# Fitting an antibody to a YlxR family protein

A surface that mixes charges with greasy side chains poses a chemical problem: a binder must cover the hydrocarbon without stranding polar groups away from water. This largely helical site, on a YlxR family protein from Bacillota, is such a surface, and the binder was an antibody Fv.

Target: MLPNRMCMVCRTRKPKGELIRIVKNKSGEISLDKTGKLDGRGAYICKDKACIDKLLKTKALNKSYHINVSQEVYENILNEIK

Starting design: VH: QVQLVQSGAEVKKPGSSVKVSCKASGYNSNRYLIHWVRQAPGQGLEWMGWISIERDITQYNEKFKGRVTITADKSTSTAYMELSSLRSEDTAVYYCARRHKKIYYWGQGTTVTVSS VL: DIQMTQSPSSLSASVGDRVTITCKASQNINNYLAWYQQKPGKAPKSLISSASKLVSGVPSRFSGSGSGTDFTLTISSLQPEDFATYFCQQTLELHLTFGQGTKVEIK

This is the structural model for those sequences.
Amino acid sequence: MLPNRMCMVCRTRKPKGELIRIVKNKSGEISLDKTGKLDGRGAYICKDKACIDKLLKTKALNKSYHINVSQEVYENILNEIK
Amino acid sequence: QVQLVQSGAEVKKPGSSVKVSCKASGYNSNRYLIHWVRQAPGQGLEWMGWISIERDITQYNEKFKGRVTITADKSTSTAYMELSSLRSEDTAVYYCARRHKKIYYWGQGTTVTVSS
Amino acid sequence: DIQMTQSPSSLSASVGDRVTITCKASQNINNYLAWYQQKPGKAPKSLISSASKLVSGVPSRFSGSGSGTDFTLTISSLQPEDFATYFCQQTLELHLTFGQGTKVEIK
């Protein structure tokens, strides 16, 4: 049984396996975690289009990581999500 | 490799609308945001909004909200900017722009002249 | 929104002069700042990215410095082709904002 995590956009809690994981590593790099196994601080988002499309508009990563995340990071992550 | 090609110059009357196109080419053309930026004669650059062609989501500069509509055609990798209720102050060169890595690439610009 | 304040609004200089243009951000933007050159009737041309990185093909007389809120574009020895308007742009946020421009004119 996987633990629950909260979507950073809609604030709904779901089993971890139903969410996309984004990770901030020790060097401060923020990336999509396709395996779920990358080291770092996780932030989670629903797999549905509505939440993914709002990632940019709500600046959800800024809130989750308490830093000003660049547009480059946002665009790169969105380009990797299918 | 990144290329943005815009539609031609337009002359419009006050009160009408204009729709400018911006065709993007290069790898992953639909995945990068297209920004619209205008420049009135002798003035600075003014951001109007952006669209994701792939995701069909937009954000507008509040100054233009209600008069500007940005849309896209995913199949042709083309973004459109439509400005309604035109005034003489809307006379400007309208640019589309897209980021690649850390650099913005610009369309050639579309001159819109609003005159009676 | 991040406001960009650029100075001076215009300047006159001679070929060979050192030209300095400043740009101030209303909040910390780290090194997320670009400089552009724009000639009449043309789209902006990228000169500097990330506050200090010279864009490929741009002459080495152009340089950028600064971080945080205060940034400088320097032309070490002004050339006849450098008559243009120069703009800064913050590249941190998607709501793009630009300095109002500095027109560089020959004496």

H: and L: mark the antibody's heavy and light chains, each numbered sequentially; unprefixed residues belong to the target. Every structure and every effect on binding was computed, not measured. Each design modified the working design, meaning the best so far.

## L:Thr91Ser + L:Glu93Thr

Both original residues hydrogen-bonded to Gln71 through their backbones, and L:Glu93 formed a salt bridge with Lys59. With these changes, predicted affinity fell. The replacements only grazed Gln71 and the salt bridge vanished, plausibly costly losses, though neither change was tested alone.

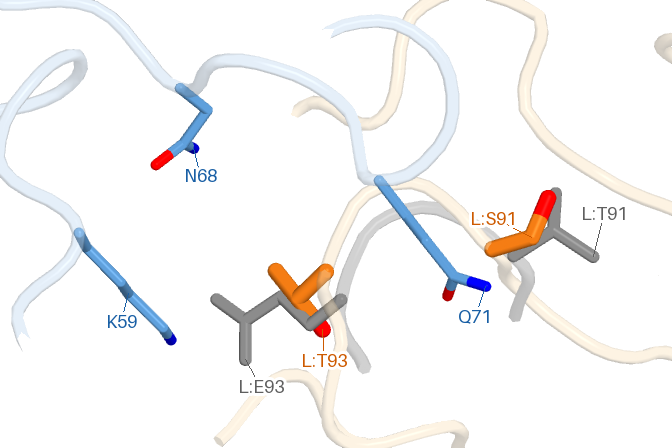
L:Thr91Ser + L:Glu93Thr near Lys59, Asn68 and Gln71, with old side chains gray, new ones orange and target residues blue. The close-ups each come from a single predicted structure, whose polar contacts are dashed; the discussion ignores those that don't recur across predictions.

## L:Leu92Met

L:Leu92 rested against Asn68 and Ser70 and shared a backbone hydrogen bond with Gln71. The change was neutral for predicted binding. Methionine, similarly sized and nonpolar, reproduced those contacts. Leucine stayed.

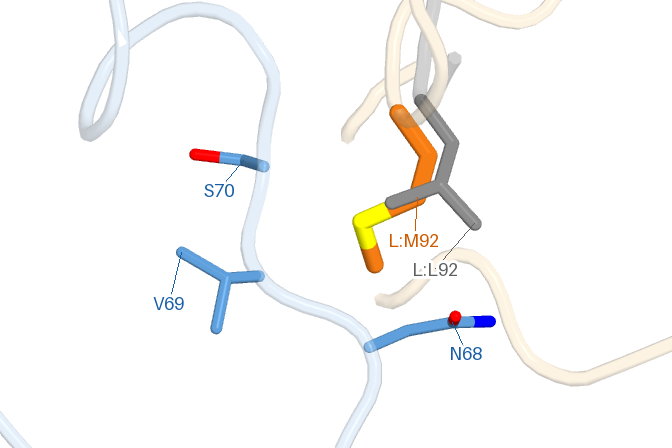
L:Leu92Met beside Asn68, Val69 and Ser70.

## H:Leu33Phe + H:Arg55Tyr

H:Leu33 lay against Leu56 and Glu75, while H:Arg55 paired with Asp53 and made a backbone hydrogen bond to Lys49. Here, modelled binding got far worse. The complex could not be placed reliably, leaving no contacts to explain why.

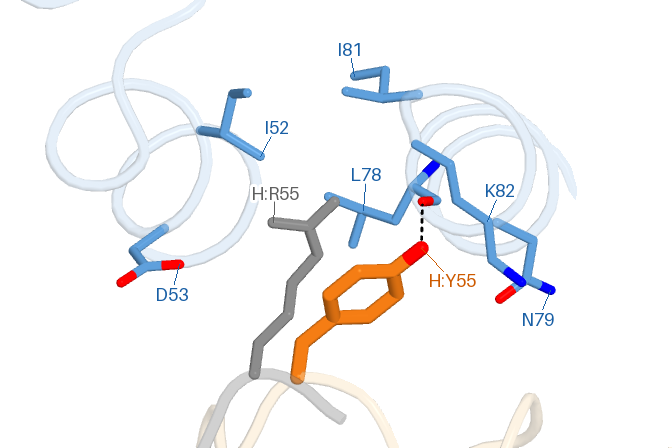
H:Arg55Tyr with Ile52, Asp53, Leu78 and nearby target residues.

## L:Leu94Tyr + L:Leu96His

L:Leu94 nestled against Leu56 and Gln71; L:Leu96 just brushed Gln71. Predicted binding went down. Tyrosine added a hydrogen bond to Gln71's backbone, but histidine made no lasting contact and the heavy chain lost its Asp53 salt bridge. The ring may have nudged the interface out of register.

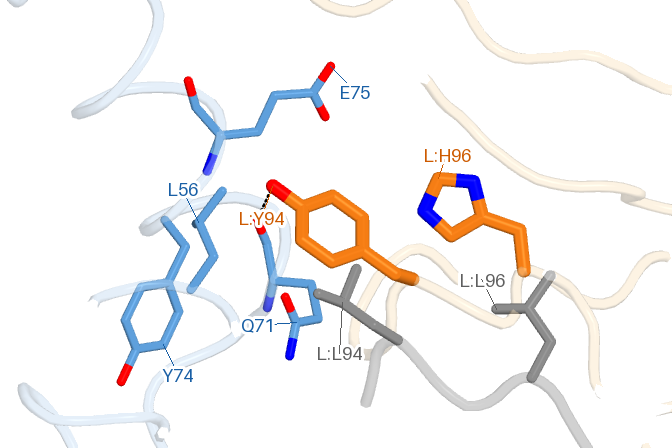
L:Leu94Tyr + L:Leu96His near Leu56, Gln71, Tyr74 and Glu75.

## H:Arg31Lys

H:Arg31 leaned on Asn79 and hydrogen-bonded to its backbone. The change appeared to leave predicted binding unaffected. Lysine, also long and positive, did both jobs. Arginine was retained.

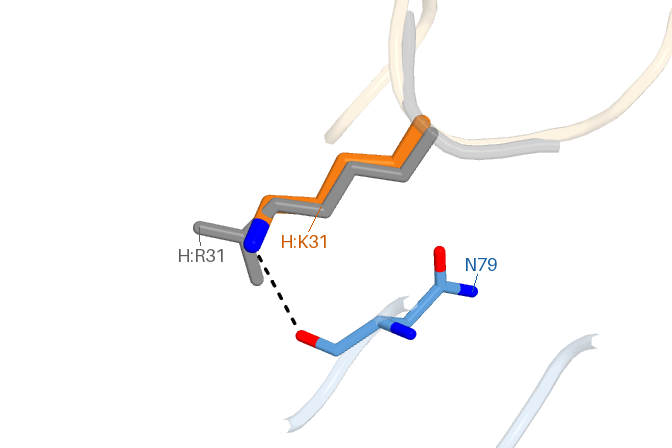
H:Arg31Lys beside Asn79.

## H:Arg55Phe + H:Tyr104Arg

H:Arg55 held the Asp53 salt bridge, and H:Tyr104 hydrogen-bonded to Gln71. Through this pair of changes, predicted affinity rose. Phenylalanine settled against Ile52 and Ile81, neighboring H:Ile57 picked up Lys49 and Ile52, and the new arginine kept a bond to Gln71. Covering hydrocarbon may have outweighed an exposed salt bridge, but the credit could not be divided. Both changes entered the working design.

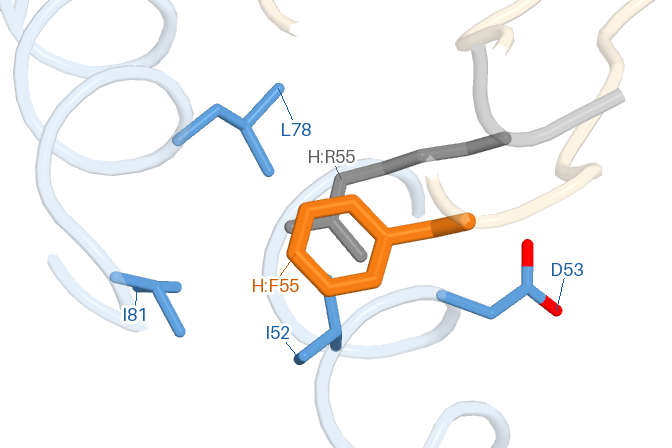
H:Arg55Phe among Ile52, Asp53, Leu78 and Ile81.

## H:Leu33Met + L:Leu94Ile

H:Leu33 now touched Glu75 and Leu78, and L:Leu94 touched Leu56 and Gln71. The pair made little difference to modelled binding. Methionine kept both partners and added a backbone bond to Asn79; isoleucine traded Gln71 for Tyr74. Similar-sized nonpolar chains seemed acceptable, but both leucines remained.

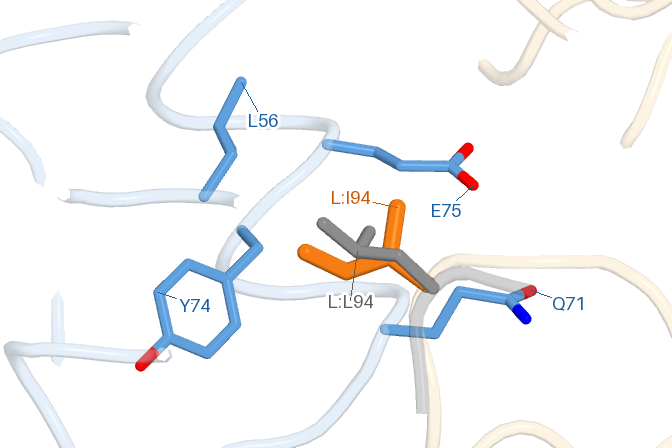
L:Leu94Ile near Leu56, Gln71, Tyr74 and Glu75.

## H:Phe55Asn + L:Glu93Asp

H:Phe55 covered Ile52 and Ile81, while L:Glu93 engaged Lys59 and Gln71. This time, predicted binding got much worse. Aspartate preserved glutamate's contacts, but asparagine left both isoleucines and reached only Leu78. Lost hydrophobic cover was the likelier cause, although the changes came together.

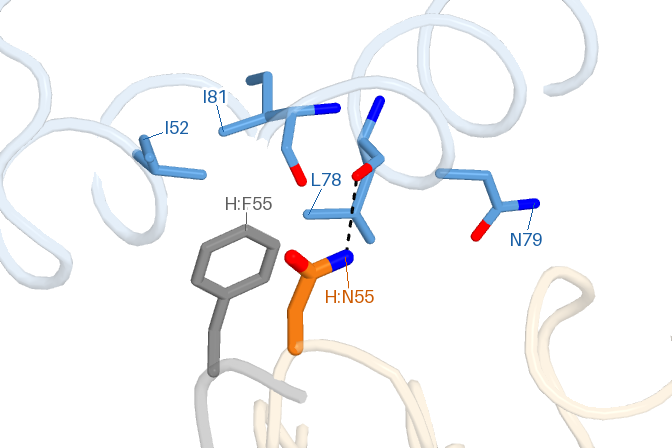
H:Phe55Asn near Ile52, Leu78, Asn79 and Ile81.

## H:Leu33Phe

H:Leu33, against Glu75 and Leu78, was now changed alone. Predicted binding dropped sharply. Phenylalanine additionally reached Leu56, but H:Arg99 lost its hydrogen bond to Gln71 and its packing against Glu75. A rigid ring probably crowded a space that suited leucine or methionine, which could also account for the earlier H:Leu33Phe + H:Arg55Tyr result.

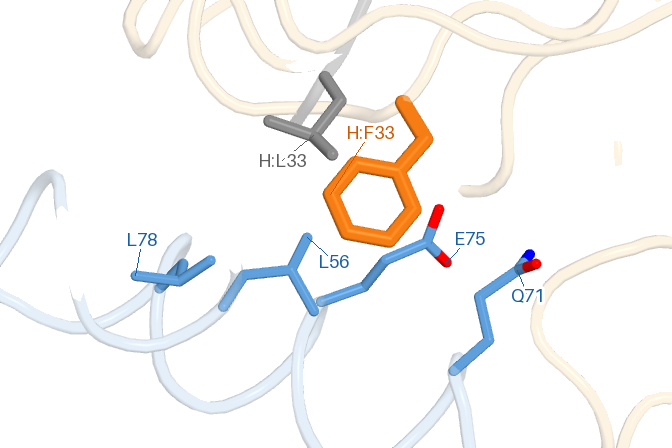
H:Leu33Phe among Leu56, Gln71, Glu75 and Leu78.

## H:Ile53Pro

H:Ile53, in the second heavy-chain binding loop, had no persistent target contact. The change appeared to improve predicted binding and joined the working design. Proline made no such contact either, so contacts did not explain the gain. Its ring restricts the backbone and may have steadied the loop.

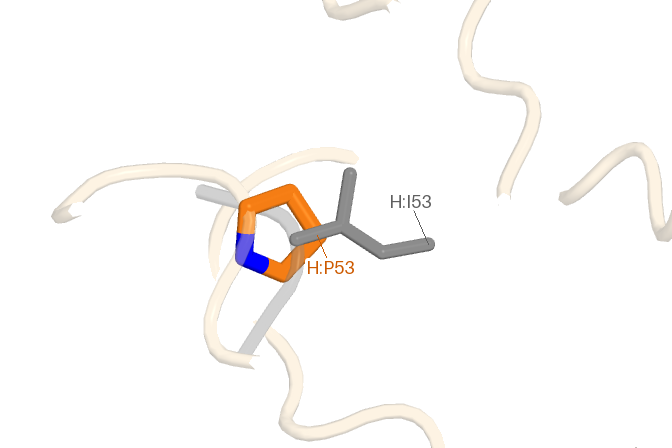
H:Ile53Pro, with no target residue close enough to draw.

## L:Leu94Phe + L:Leu96Ser

L:Leu94 sat against Leu56 and Glu75, with L:Leu96 skimming Gln71. With these substitutions, computed affinity fell. Phenylalanine touched Leu56, Gln71 and Tyr74, serine found no stable partner, and H:Arg99 again lost contacts with Gln71 and Glu75. Either the added bulk or the lost leucine at L:96 could have been responsible.

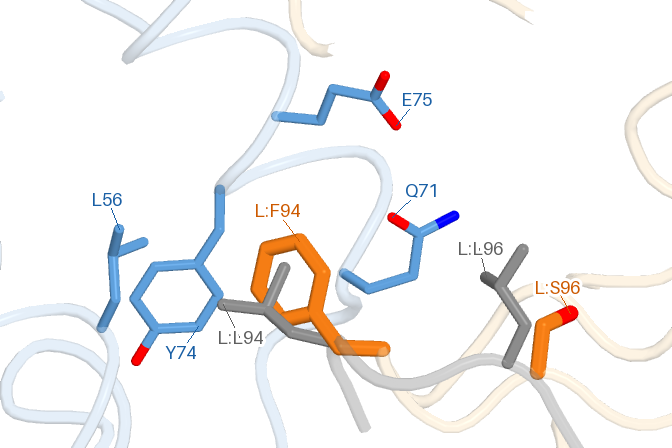
L:Leu94Phe + L:Leu96Ser near Leu56, Gln71, Tyr74 and Glu75.

## H:Phe55His

H:Phe55 now lay on Ile52 and Leu78. The change hurt predicted binding. Histidine touched Leu78 and Ile81 and hydrogen-bonded to the latter's backbone, but left Ile52. A smaller, more polar ring was probably a poorer cover for this greasy patch.

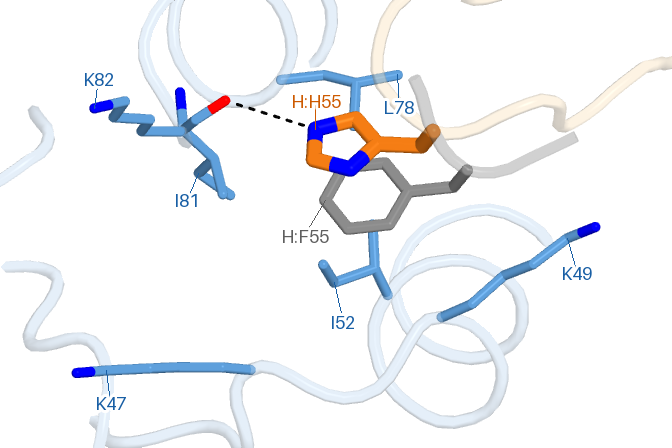
H:Phe55His near Ile52, Leu78, Ile81 and their neighbors.

## H:Glu54Lys

H:Glu54 made only glancing contact with Lys82. After this charge reversal, modelled binding got worse. Lysine lay along Ile81 and Lys82 and bonded to the Lys82 backbone, while contacts with Gln71, Asn76 and Asn79 were lost elsewhere. Putting like charges together may have contributed.

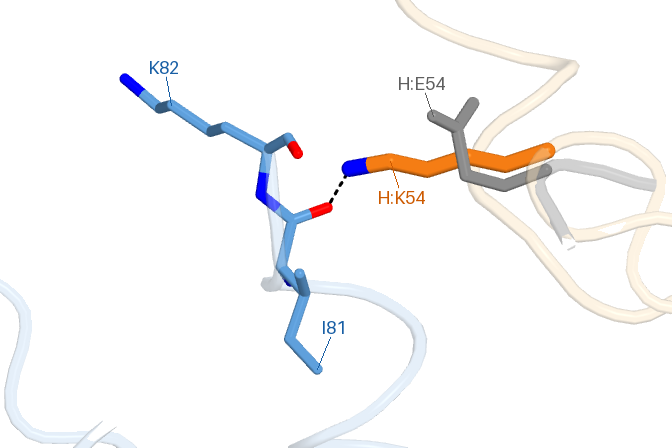
H:Glu54Lys beside Ile81 and Lys82.

## H:Arg31Lys + H:Phe55Leu

H:Arg31 touched Asn79 and bonded to Ile81's backbone; H:Phe55 covered Ile52 and Leu78. Predicted binding went far down. Lysine gained a salt bridge with Glu80, while leucine reached only Ile81. Since H:Arg31Lys had been neutral in the starting design, suspicion fell on leucine: being greasy was apparently not enough without the ring.

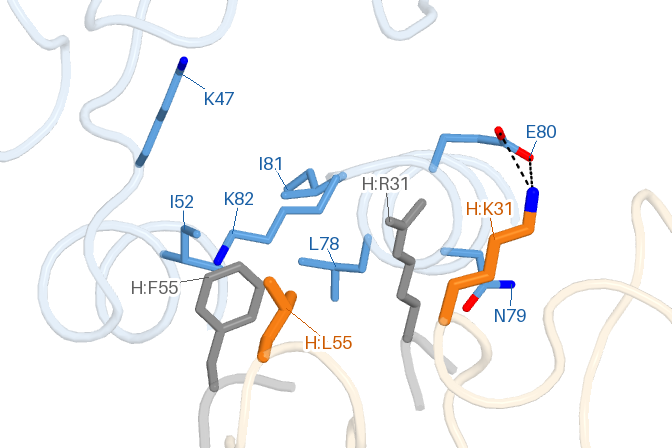
H:Arg31Lys + H:Phe55Leu near Ile52, Leu78, Asn79, Glu80 and Ile81.

## H:Ser52Tyr

Little H:Ser52 scarcely reached Leu78. The change appeared to strengthen predicted binding and was carried into the working design. Tyrosine packed against Ile52 and Leu78 and hydrogen-bonded to the Leu78 backbone, while H:Phe55 shifted from Leu78 toward Lys47 and Asp48. The ring probably filled vacant hydrophobic space, with a partner available for its polar tip.

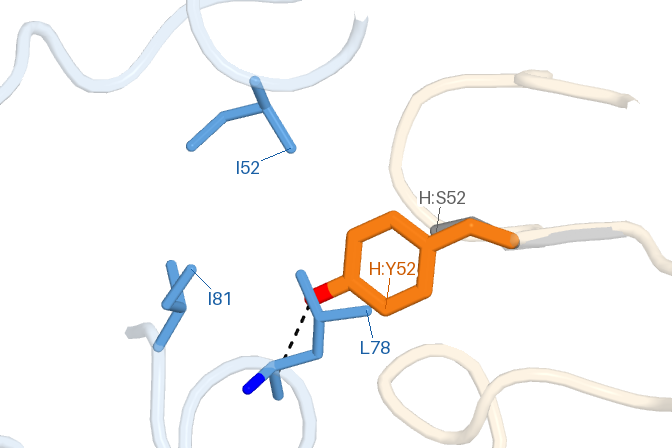
H:Ser52Tyr beside Ile52, Leu78 and Ile81.

## H:Phe55Tyr + L:His95Pro

H:Phe55 spanned Lys47, Asp48, Lys49 and Ile52, and the backbone of L:His95 hydrogen-bonded to Gln71. With this pair, predicted affinity fell steeply. Tyrosine kept the packing and added a bond to Lys47's backbone, but proline lost hold of Gln71. Proline lacks a backbone NH and constrains its loop, making it a plausible but unproven culprit.

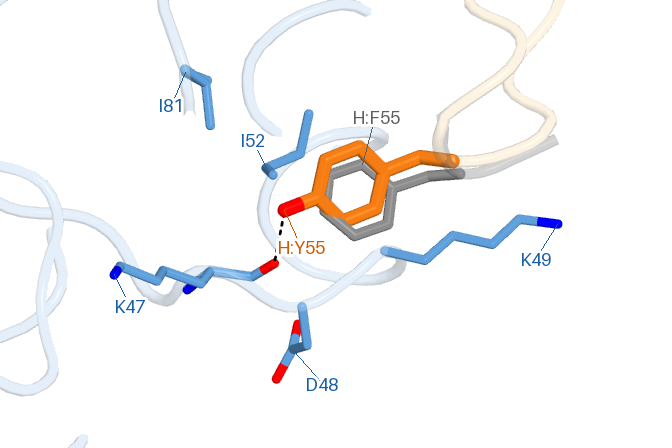
H:Phe55Tyr near Lys47, Asp48, Lys49, Ile52 and Ile81.

## L:Leu94Tyr

L:Leu94, against Leu56 and Gln71, was replaced on its own. The change weakened predicted binding. Tyrosine added Tyr74 to those contacts, but H:Tyr52 lost Ile52 and H:Arg99 lost its bond to Gln71. As with the earlier rings here, extra local contact seemed to come at the heavy chain's expense.

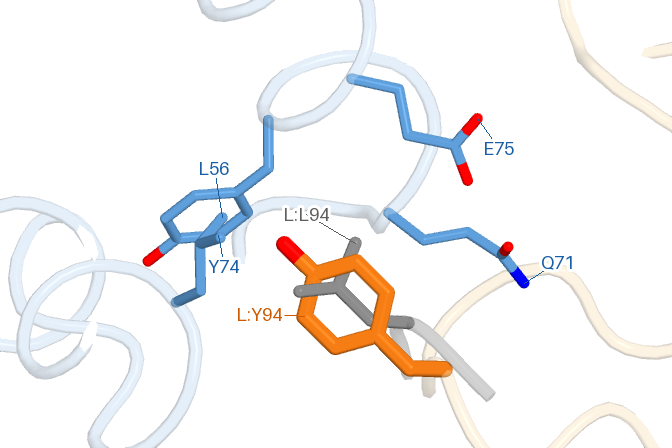
L:Leu94Tyr among Leu56, Gln71, Tyr74 and Glu75.

## L:Thr91Leu

L:Thr91 packed against Gln71 and shared a backbone hydrogen bond with it. Here, modelled binding stayed about where it was. Leucine kept both interactions and reached Glu72, suggesting room for a larger side chain but little reward. Threonine was kept.

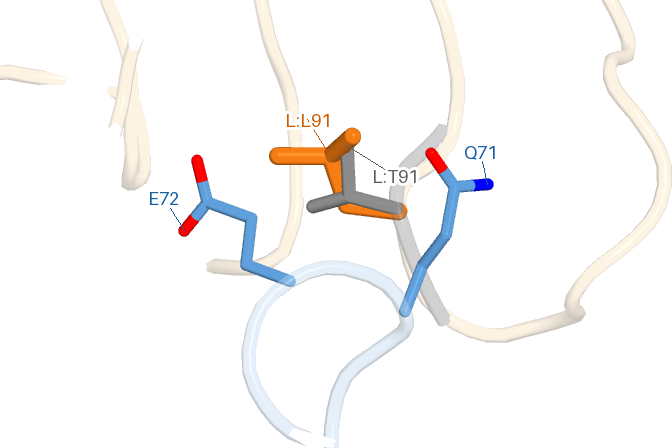
L:Thr91Leu beside Gln71 and Glu72.

## What this target wants from a binder

The best design carried H:Ser52Tyr + H:Ile53Pro + H:Arg55Phe + H:Tyr104Arg. Its interface was modelled with confidence, and its predicted binding was far better than the starting design's.

Final design: VH: QVQLVQSGAEVKKPGSSVKVSCKASGYNSNRYLIHWVRQAPGQGLEWMGWIYPEFDITQYNEKFKGRVTITADKSTSTAYMELSSLRSEDTAVYYCARRHKKIRYWGQGTTVTVSS VL: DIQMTQSPSSLSASVGDRVTITCKASQNINNYLAWYQQKPGKAPKSLISSASKLVSGVPSRFSGSGSGTDFTLTISSLQPEDFATYFCQQTLELHLTFGQGTKVEIK

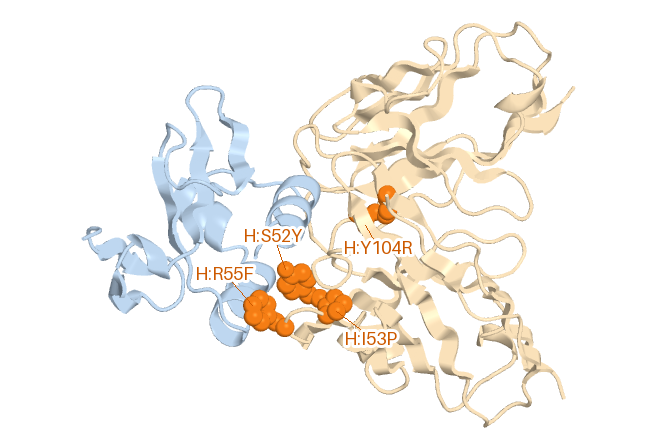
The final complex, with the target pale blue, the binder pale orange and changed side chains as orange spheres.

The predictions favored aromatic cover around Ile52: tyrosine at H:52, reaching Leu78, and phenylalanine at H:55, extending toward Lys47 and Lys49. Proline between them at H:53 helped without directly engaging the target. At H:33 and L:94, facing Leu78 and Leu56 respectively, they favored leucine-sized, nonaromatic side chains.

Polar contacts centered on Gln71, held by the backbones of L:91, L:93 and L:95 and by arginines at H:99 and H:104, both of which also paired with Glu75. An acid at L:93 met Lys59, and a long, positive side chain at H:31 lay against Asn79.

The predictions argued against rings at H:33 or L:94, lysine at H:54, and smaller or more polar replacements for H:Phe55. Paired changes also cast doubt on proline at L:95 and on removing the acid at L:93. An added contact was a poor guide by itself, since many designs gained one locally while losing others across the interface.